# Nanobody swaps against coatomer subunit zeta

Target, coatomer subunit zeta from Tubulinosematidae (possibly a single domain): MLLIYKSKKQIYCSDKEYIPDDSLFTCINGIVEMSNYFYNDSVFYIENDVGSVNVYHSLTNALLIYISSDRKIINMKHFYKMYSLAVLYGDISVIDQLLKKTDKN

Starting nanobody, numbered sequentially along the chain: QVQLVESGGGLVQAGGTLKLSCAASGSISDMDFIAWYRQAPGKQRELVASILMNVYIRYADSVKGRFTISKDNAENTLYLRMNSLKPEDTAVYYCKAVREEYYRLVEYWGQGTQVTVSS

Predicted structure:
Amino acid sequence: MLLIYKSKKQIYCSDKEYIPDDSLFTCINGIVEMSNYFYNDSVFYIENDVGSVNVYHSLTNALLIYISSDRKIINMKHFYKMYSLAVLYGDISVIDQLLKKTDKN
Amino acid sequence: QVQLVESGGGLVQAGGTLKLSCAASGSISDMDFIAWYRQAPGKQRELVASILMNVYIRYADSVKGRFTISKDNAENTLYLRMNSLKPEDTAVYYCKAVREEYYRLVEYWGQGTQVTVSS
């Protein structure tokens, strides 16, 4: 499941049945704020016995969170490219279509 | 580096047709996003039409059904066919192309072509 936040607001979720969980955002954002000084985009990975969370925080204050039952580090820059193109396109929901193309490849 | 050059602008009567061209100095087939924008005097630059990932086409509501975006990969040229032109379509029209280079999206802009629609 891909979640995207901008300015502390959820702007996209790939799972349309997902009910927003403020405690998840608060936890992830707290880690980002503790680790984010002045350098580059931040990337981090969290796992437990049920799955994993991959996180990408851009210098433009976009927060991308990928939640999976697989315990794998993934390349979050691919999702950041999709996000960036969706912003150019002017409709964040286009990510639904972009994800379908990459899932088959 | 990619250079974009617009042409085909000019003066046309209301209800008329124009076809704008945007010639690229390099390949356009690998562009992630290609678009036409316009800027009327005293207004902000606005999206007119776009092609995302060679497949997803979007038009501004004000031009939908009248304008058609297309491209020719062999000629490295983006087109905008403008039908049923109105005085409110008067603007400078800009070509934009966006490509991923070294894990970043790089934007290229043309210098613009003037379109003037007389009533």

Structures and outcomes here were all computed rather than measured, with each effect resting on how a model rated the predicted interface.

## Leu52Lys, Ile57Val and Leu105Trp

Per the model, these three swaps probably lowered affinity sharply. Binder Leu52 (CDR2) had rested on target Leu85, Tyr89 and Val94, and binder Leu105 (CDR3) on target Ser84 and Leu85, while Ile57 hardly reached the target. The mutant had no reliable pose. A charge on a greasy patch and an oversized ring were both plausible culprits.

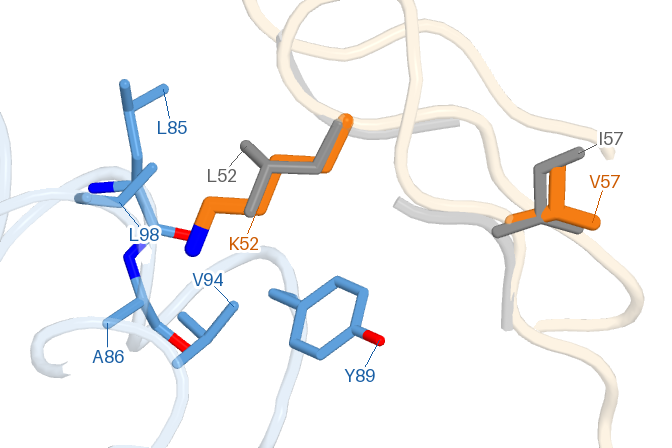
Leu52Lys and Ile57Val overlaid on the earlier pose near target Leu85, Tyr89 and Val94, with old side chains gray, new ones orange and target residues blue. Dashes in these pictures mark polar contacts in a single prediction; the text goes by what most predictions agree on, which may be fewer bonds.

## Phe33Ile

With Phe33Ile, predicted binding came out weaker than for the incumbent. The CDR1 ring had lain against target Leu88, and the model could not place the mutant confidently. Isoleucine is also hydrophobic, so the ring's reach or flat shape probably mattered.

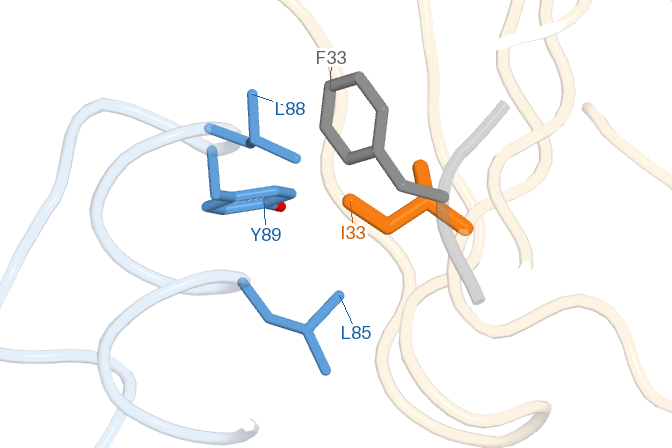
Phe33Ile beside target Leu85, Leu88 and Tyr89.

## Tyr56Leu and Tyr103Trp

One would have expected this mutant to bind more tightly than the incumbent. In CDR2, Leu56 traded the tyrosine's contacts with target Tyr89, Gln97 and Leu98 for Val94 and Gln97. In CDR3, Tyr103 had made no stable contact, whereas Trp103 reached Met76, Lys77, Tyr80 and the target's own Tyr56.

Binder Val55 also picked up target Lys101, and binder Glu100 moved its salt bridge from target Lys81 to Lys77. The broad indole may have helped by covering more surface, though neither swap was tested alone. This became the incumbent.

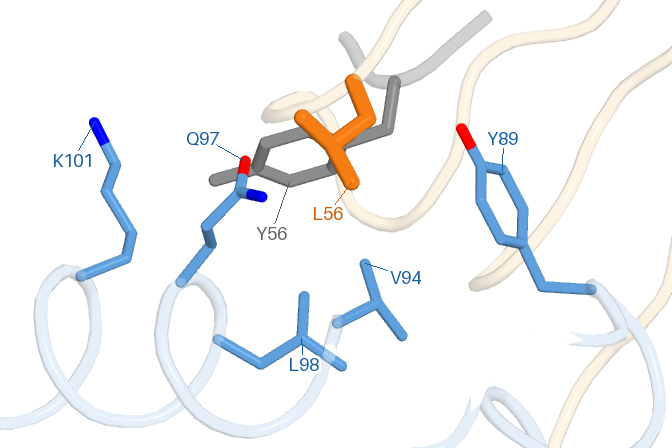
Tyr56Leu near target Tyr89, Val94, Gln97 and Leu98.

## Ile34Leu, Leu56Pro and Trp103Gly

In the modelled complex, this mutant bound about as favorably as the incumbent. Gly103 lost all the tryptophan's contacts, Pro56 only grazed target Tyr89 and Gln97, and position 34 stayed out of the interface.

The pose shifted, however. Binder Asn54 hydrogen-bonded to the backbone of target Gln97, and binder Val55 moved onto target Val94 and Leu98, which may have offset the losses. The incumbent stayed.

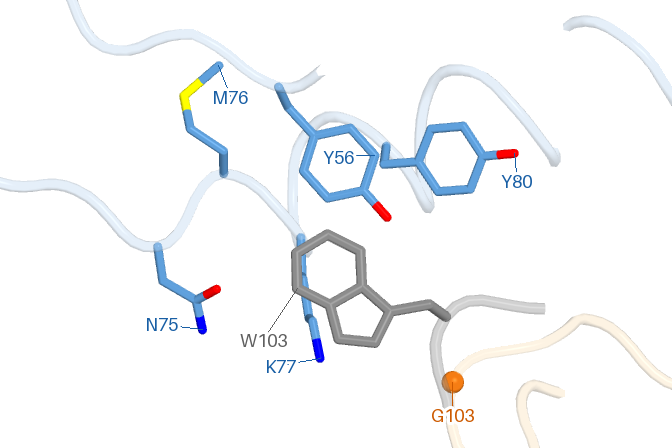
Trp103Gly near target Tyr56, Met76, Lys77 and Tyr80.

## Val55Asp and Leu105His

Given these swaps, the mutant was expected to fall far short of the incumbent. Binder Val55 had leaned on target Lys101, and binder Leu105 on target Ser84, Leu85 and Leu88. No dependable pose emerged. Aspartate might have paired with the lysine, but making two nonpolar contacts more polar probably cost too much.

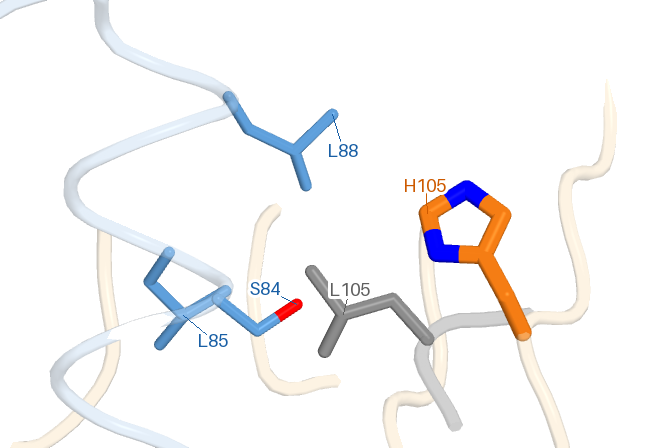
Leu105His beside target Ser84, Leu85 and Leu88.

## Asp32Ser and Leu105Pro

When this pair was introduced, the predicted complex was much weaker, and its geometry was uncertain. Serine could not reproduce the salt bridge from CDR1's Asp32 to target Lys81. Proline had less reach than leucine toward target Leu85 and Leu88 and may also have distorted CDR3.

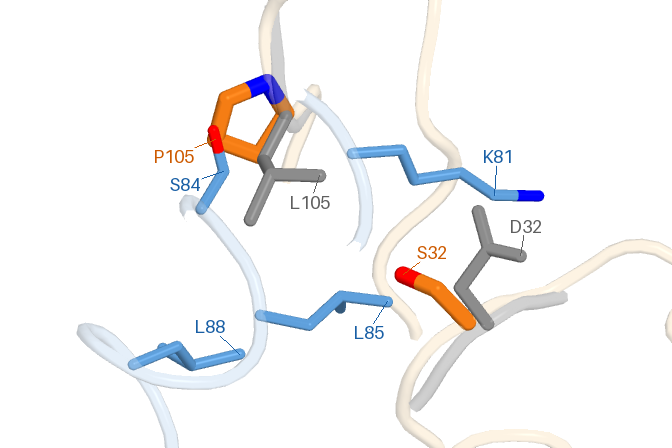
Leu105Pro and Asp32Ser overlaid on the earlier pose near target Lys81, Ser84, Leu85 and Leu88.

## Leu56Pro, Arg58Glu and Trp103Gly

The model indicated that these swaps probably cut affinity severely, and it found no convincing pose. Leu56Pro and Trp103Gly had been tolerated alongside Ile34Leu, so suspicion fell on Arg58Glu, at least in this background. That CDR2 arginine had lain against target Tyr89 and hydrogen-bonded to its backbone. Glutamate is shorter, oppositely charged and unable to donate such a bond.

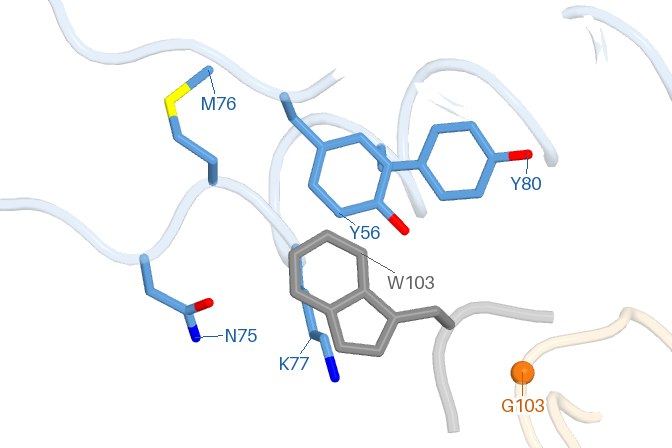
Trp103Gly with target Tyr56, Met76, Lys77 and Tyr80.

## Asp32Gly, Val98Tyr and Leu105Val

With these three, computed binding came out far weaker than for the incumbent, with no trustworthy pose. Gly32 removed the charge that had paired with target Lys81. In CDR3, Tyr98 added bulk where valine had met target Leu88, and Val105 shortened a side chain serving the same patch. Any of these could have spoiled the fit.

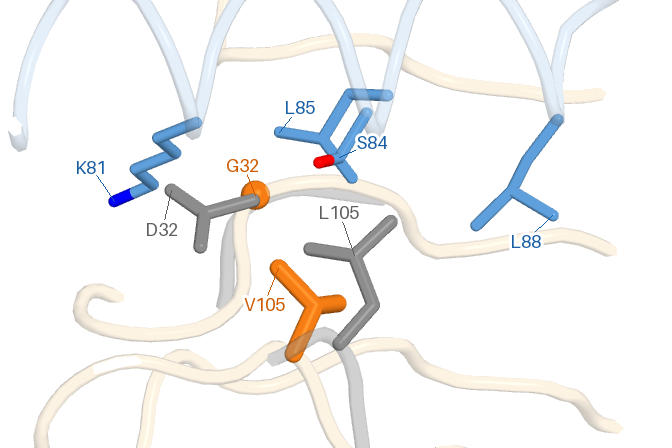
Leu105Val and Asp32Gly near target Lys81, Ser84, Leu85 and Leu88.

## Asp32Tyr and Arg58Trp

One would have expected this mutant to bind much more weakly than the incumbent, and the model did not settle on a pose. Binder Asp32 had formed a salt bridge with target Lys81, and binder Arg58 a hydrogen bond to the backbone of target Tyr89. Large neutral rings were probably poor substitutes at one or both sites.

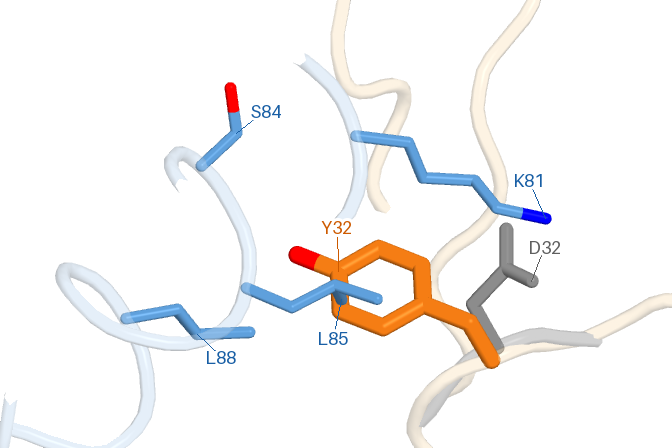
Asp32Tyr overlaid on the earlier pose near target Lys81 and Leu85.

## Leu52Met

In the modelled complex, the Leu52Met mutant bound more favorably than the incumbent. Met52 kept the leucine's contacts with target Leu85, Tyr89 and Leu98 and added Val94. Around it, binder Leu47, Met53 and Leu56 gained target Tyr89, Met82 and Leu98, respectively.

Methionine's flexible, unbranched chain probably fitted this hydrophobic patch better and let its neighbors settle in. The swap was carried forward.

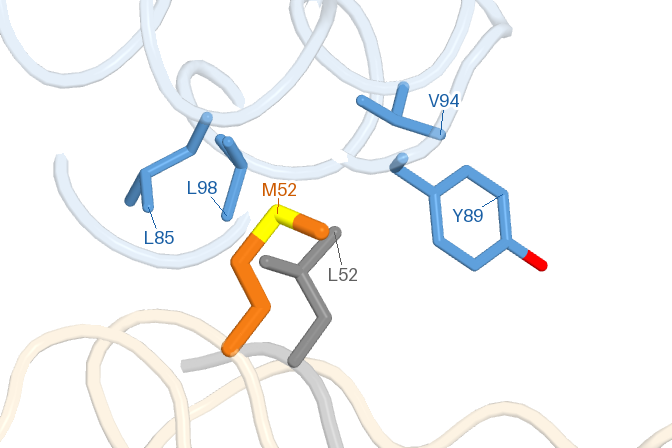
Leu52Met among target Leu85, Tyr89, Val94 and Leu98.

## Ser50Glu and Leu105Asn

Given these swaps, the mutant was expected to fall short of the incumbent. CDR2's Glu50, like the serine, only brushed target Tyr89. Asn105 hydrogen-bonded to target Ser84 but gave up Leu85 and Leu88, and binder Phe33 and Leu47 lost target Leu88 and Tyr89. The hydrogen bond and new CDR3 contacts with target Tyr80 apparently did not repay the lost hydrophobic packing.

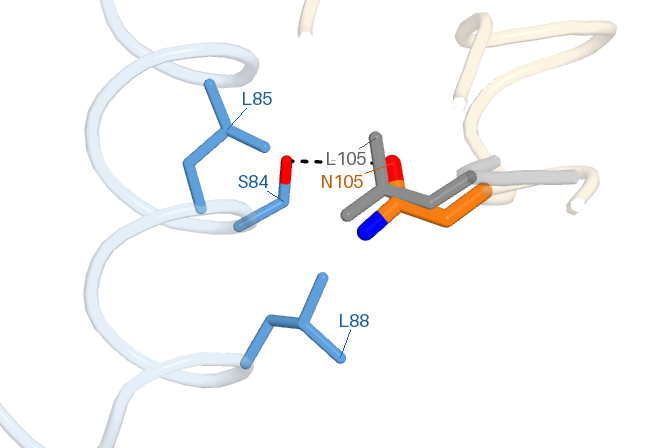
Leu105Asn beside target Ser84, Leu85 and Leu88.

## Met52Leu and Met53Leu

When both methionines became leucine, the predicted complex was much weaker. Position 52 kept its partners, but Leu53 lost target Met82. Binder Leu47 and Leu56 also came away from target Tyr89 and Leu98, and binder Arg58 lost the hydrogen bond it had by then formed with target Gln97.

Met52Leu undid the earlier gain, and the size of the drop suggested that position 53 also preferred a long, unbranched chain.

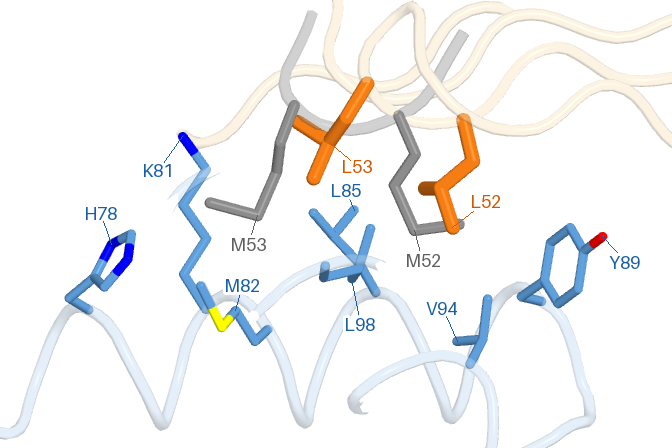
Met52Leu and Met53Leu near target Met82, Leu85, Tyr89, Val94 and Leu98.

## Ser50Arg and Val55Asn

Per the model, this pair probably reduced affinity greatly, and the mutant could not be placed reliably. Arg50 put a long, charged chain where serine had only skimmed target Tyr89, while Asn55 made the contact with target Lys101 polar. Crowding, lost nonpolar contact or both could have been responsible.

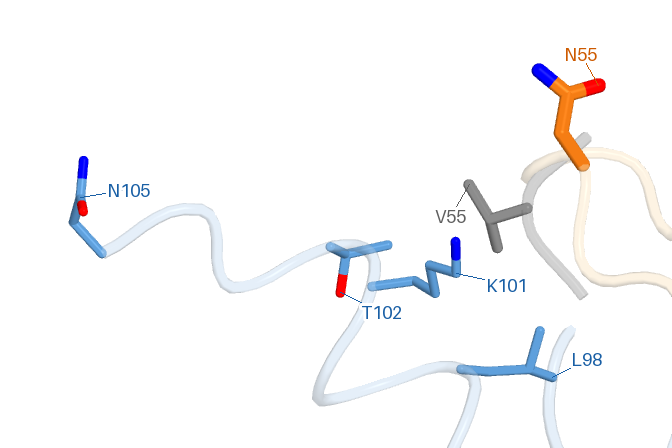
Val55Asn near target Leu98, Lys101 and Thr102.

## Arg58Tyr and Trp103Asn

With these swaps, predicted binding came out far weaker than for the incumbent. Tyr58 still lay against target Tyr89 but lost the hydrogen bond to Gln97. Asn103 replaced the indole's broad packing with a hydrogen bond to target Lys77, and binder Glu100 gained a salt bridge to target Lys81. Since losing Trp103 had once been tolerated, position 58 may have shared the blame.

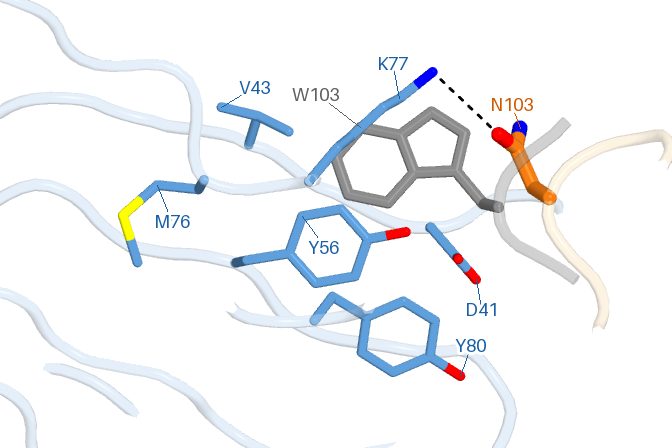
Trp103Asn near target Tyr56, Met76, Lys77 and Tyr80.

## Lys96Trp and Leu105Tyr

One would have expected this mutant to bind far less tightly than the incumbent. CDR3's Lys96 had grazed target Leu88, and Trp96 made no lasting contact. Tyr105 kept target Ser84 and Leu85 but lost Leu88. Binder Phe33 gained target Tyr89, but binder Glu100 lost its packing on target Lys77 and Lys81, and binder Trp103 lost target Tyr56. The added bulk may have displaced CDR3.

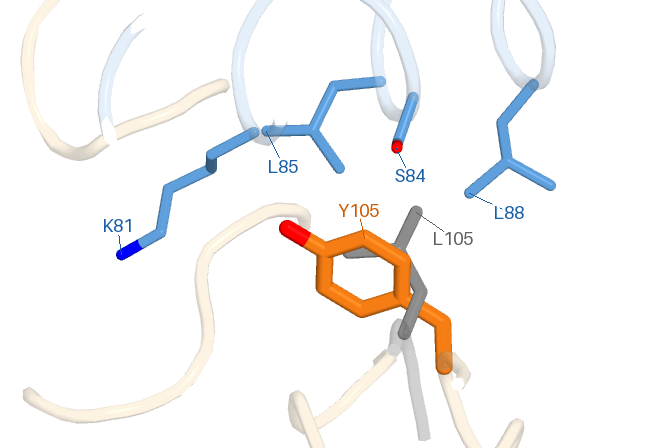
Leu105Tyr near target Lys81, Ser84, Leu85 and Leu88.

## Ser50Asn

In the modelled complex, the Ser50Asn mutant bound about as favorably as the incumbent. Asparagine made fuller contact with target Tyr89 than serine had, but the extra touch seemed to be worth little. Ser50 was kept.

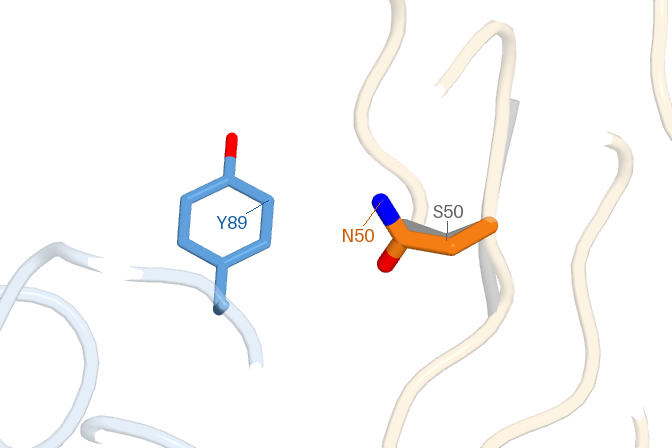
Ser50Asn beside target Tyr89.

## Arg58Lys, Lys96Asn and Tyr102Arg

Given these three swaps, the mutant was expected to surpass the incumbent. Lys58 preserved both the packing on target Tyr89 and the hydrogen bond to Gln97, while neither Asn96 nor Arg102 held a stable contact.

The gains lay elsewhere in CDR3. Binder Arg104 formed a salt bridge with target Asp41, and binder Glu100 and the Trp103 backbone engaged target Tyr80. Meanwhile, binder Asp32 and Met52 lost target Leu85, and Met52 also lost Leu98. The swaps may have repositioned the loop, but their own contacts did not explain the result. All three were carried forward.

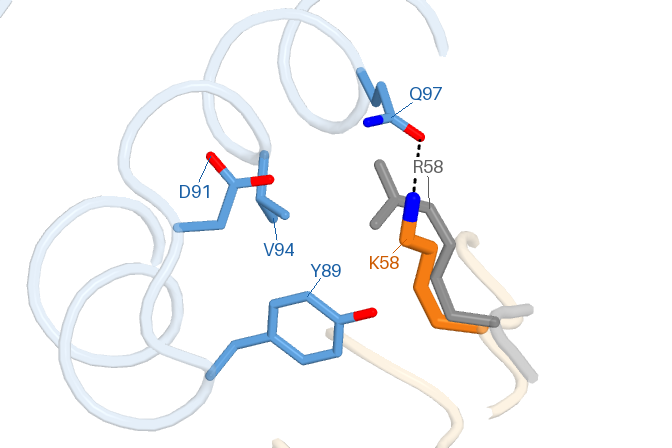
Arg58Lys near target Tyr89, Asp91, Val94 and Gln97.

## Phe33Tyr and Val98Ala

When these two were introduced, the predicted complex was essentially no different in strength. Tyr33 covered target Leu85 and Leu88 as phenylalanine had, consistent with a ring being what mattered there. Ala98 gave up only a marginal touch on target Leu88, and binder Met52 regained target Leu85. The incumbent stayed.

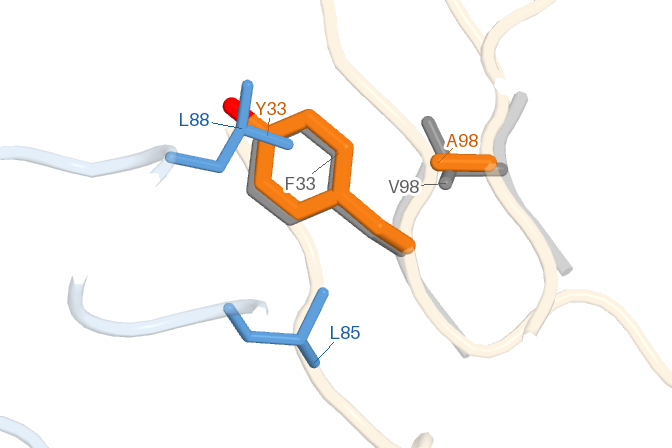
Phe33Tyr and Val98Ala beside target Leu85 and Leu88.

## The best design overall

The best design carried Leu52Met, Tyr56Leu, Arg58Lys, Lys96Asn, Tyr102Arg and Tyr103Trp. It was predicted to bind far better than the start, with a confidently modelled interface.

Its sequence: QVQLVESGGGLVQAGGTLKLSCAASGSISDMDFIAWYRQAPGKQRELVASIMMNVLIKYADSVKGRFTISKDNAENTLYLRMNSLKPEDTAVYYCNAVREERWRLVEYWGQGTQVTVSS

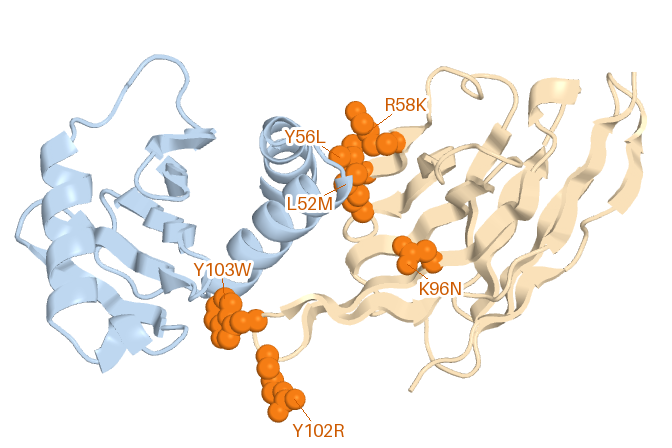
The whole final complex, with the target pale blue, the binder pale orange and side chains that differ from the start as orange spheres.

## What this target wants from a binder

Above all, the predictions favored close nonpolar packing on the helical surface formed by target Met82, Leu85, Leu88, Tyr89, Val94 and Leu98. That meant flexible methionines at binder positions 52 and 53, an aromatic ring at 33 and leucine at 105, supported by Leu47, Val55 and Leu56. Every mutant that replaced Leu105 fared worse, though each carried other swaps too.

Around that core, the favored design paired binder Asp32, Glu100 and Arg104 with target Lys81, Lys77 and Asp41, respectively. Position 58 suited a long, positive hydrogen-bond donor, either lysine or arginine, lying against target Tyr89. Binder Trp103 covered the patch around target Tyr80, although one shifted pose managed without it.

The predictions argued against polar or charged residues at binder positions 52, 55 and 105, rings at 58 or 105, and loss of the acid at 32. Those warnings came from combined swaps, so they were less firmly established than the single-swap preferences for Met52 over leucine and Phe33 over isoleucine.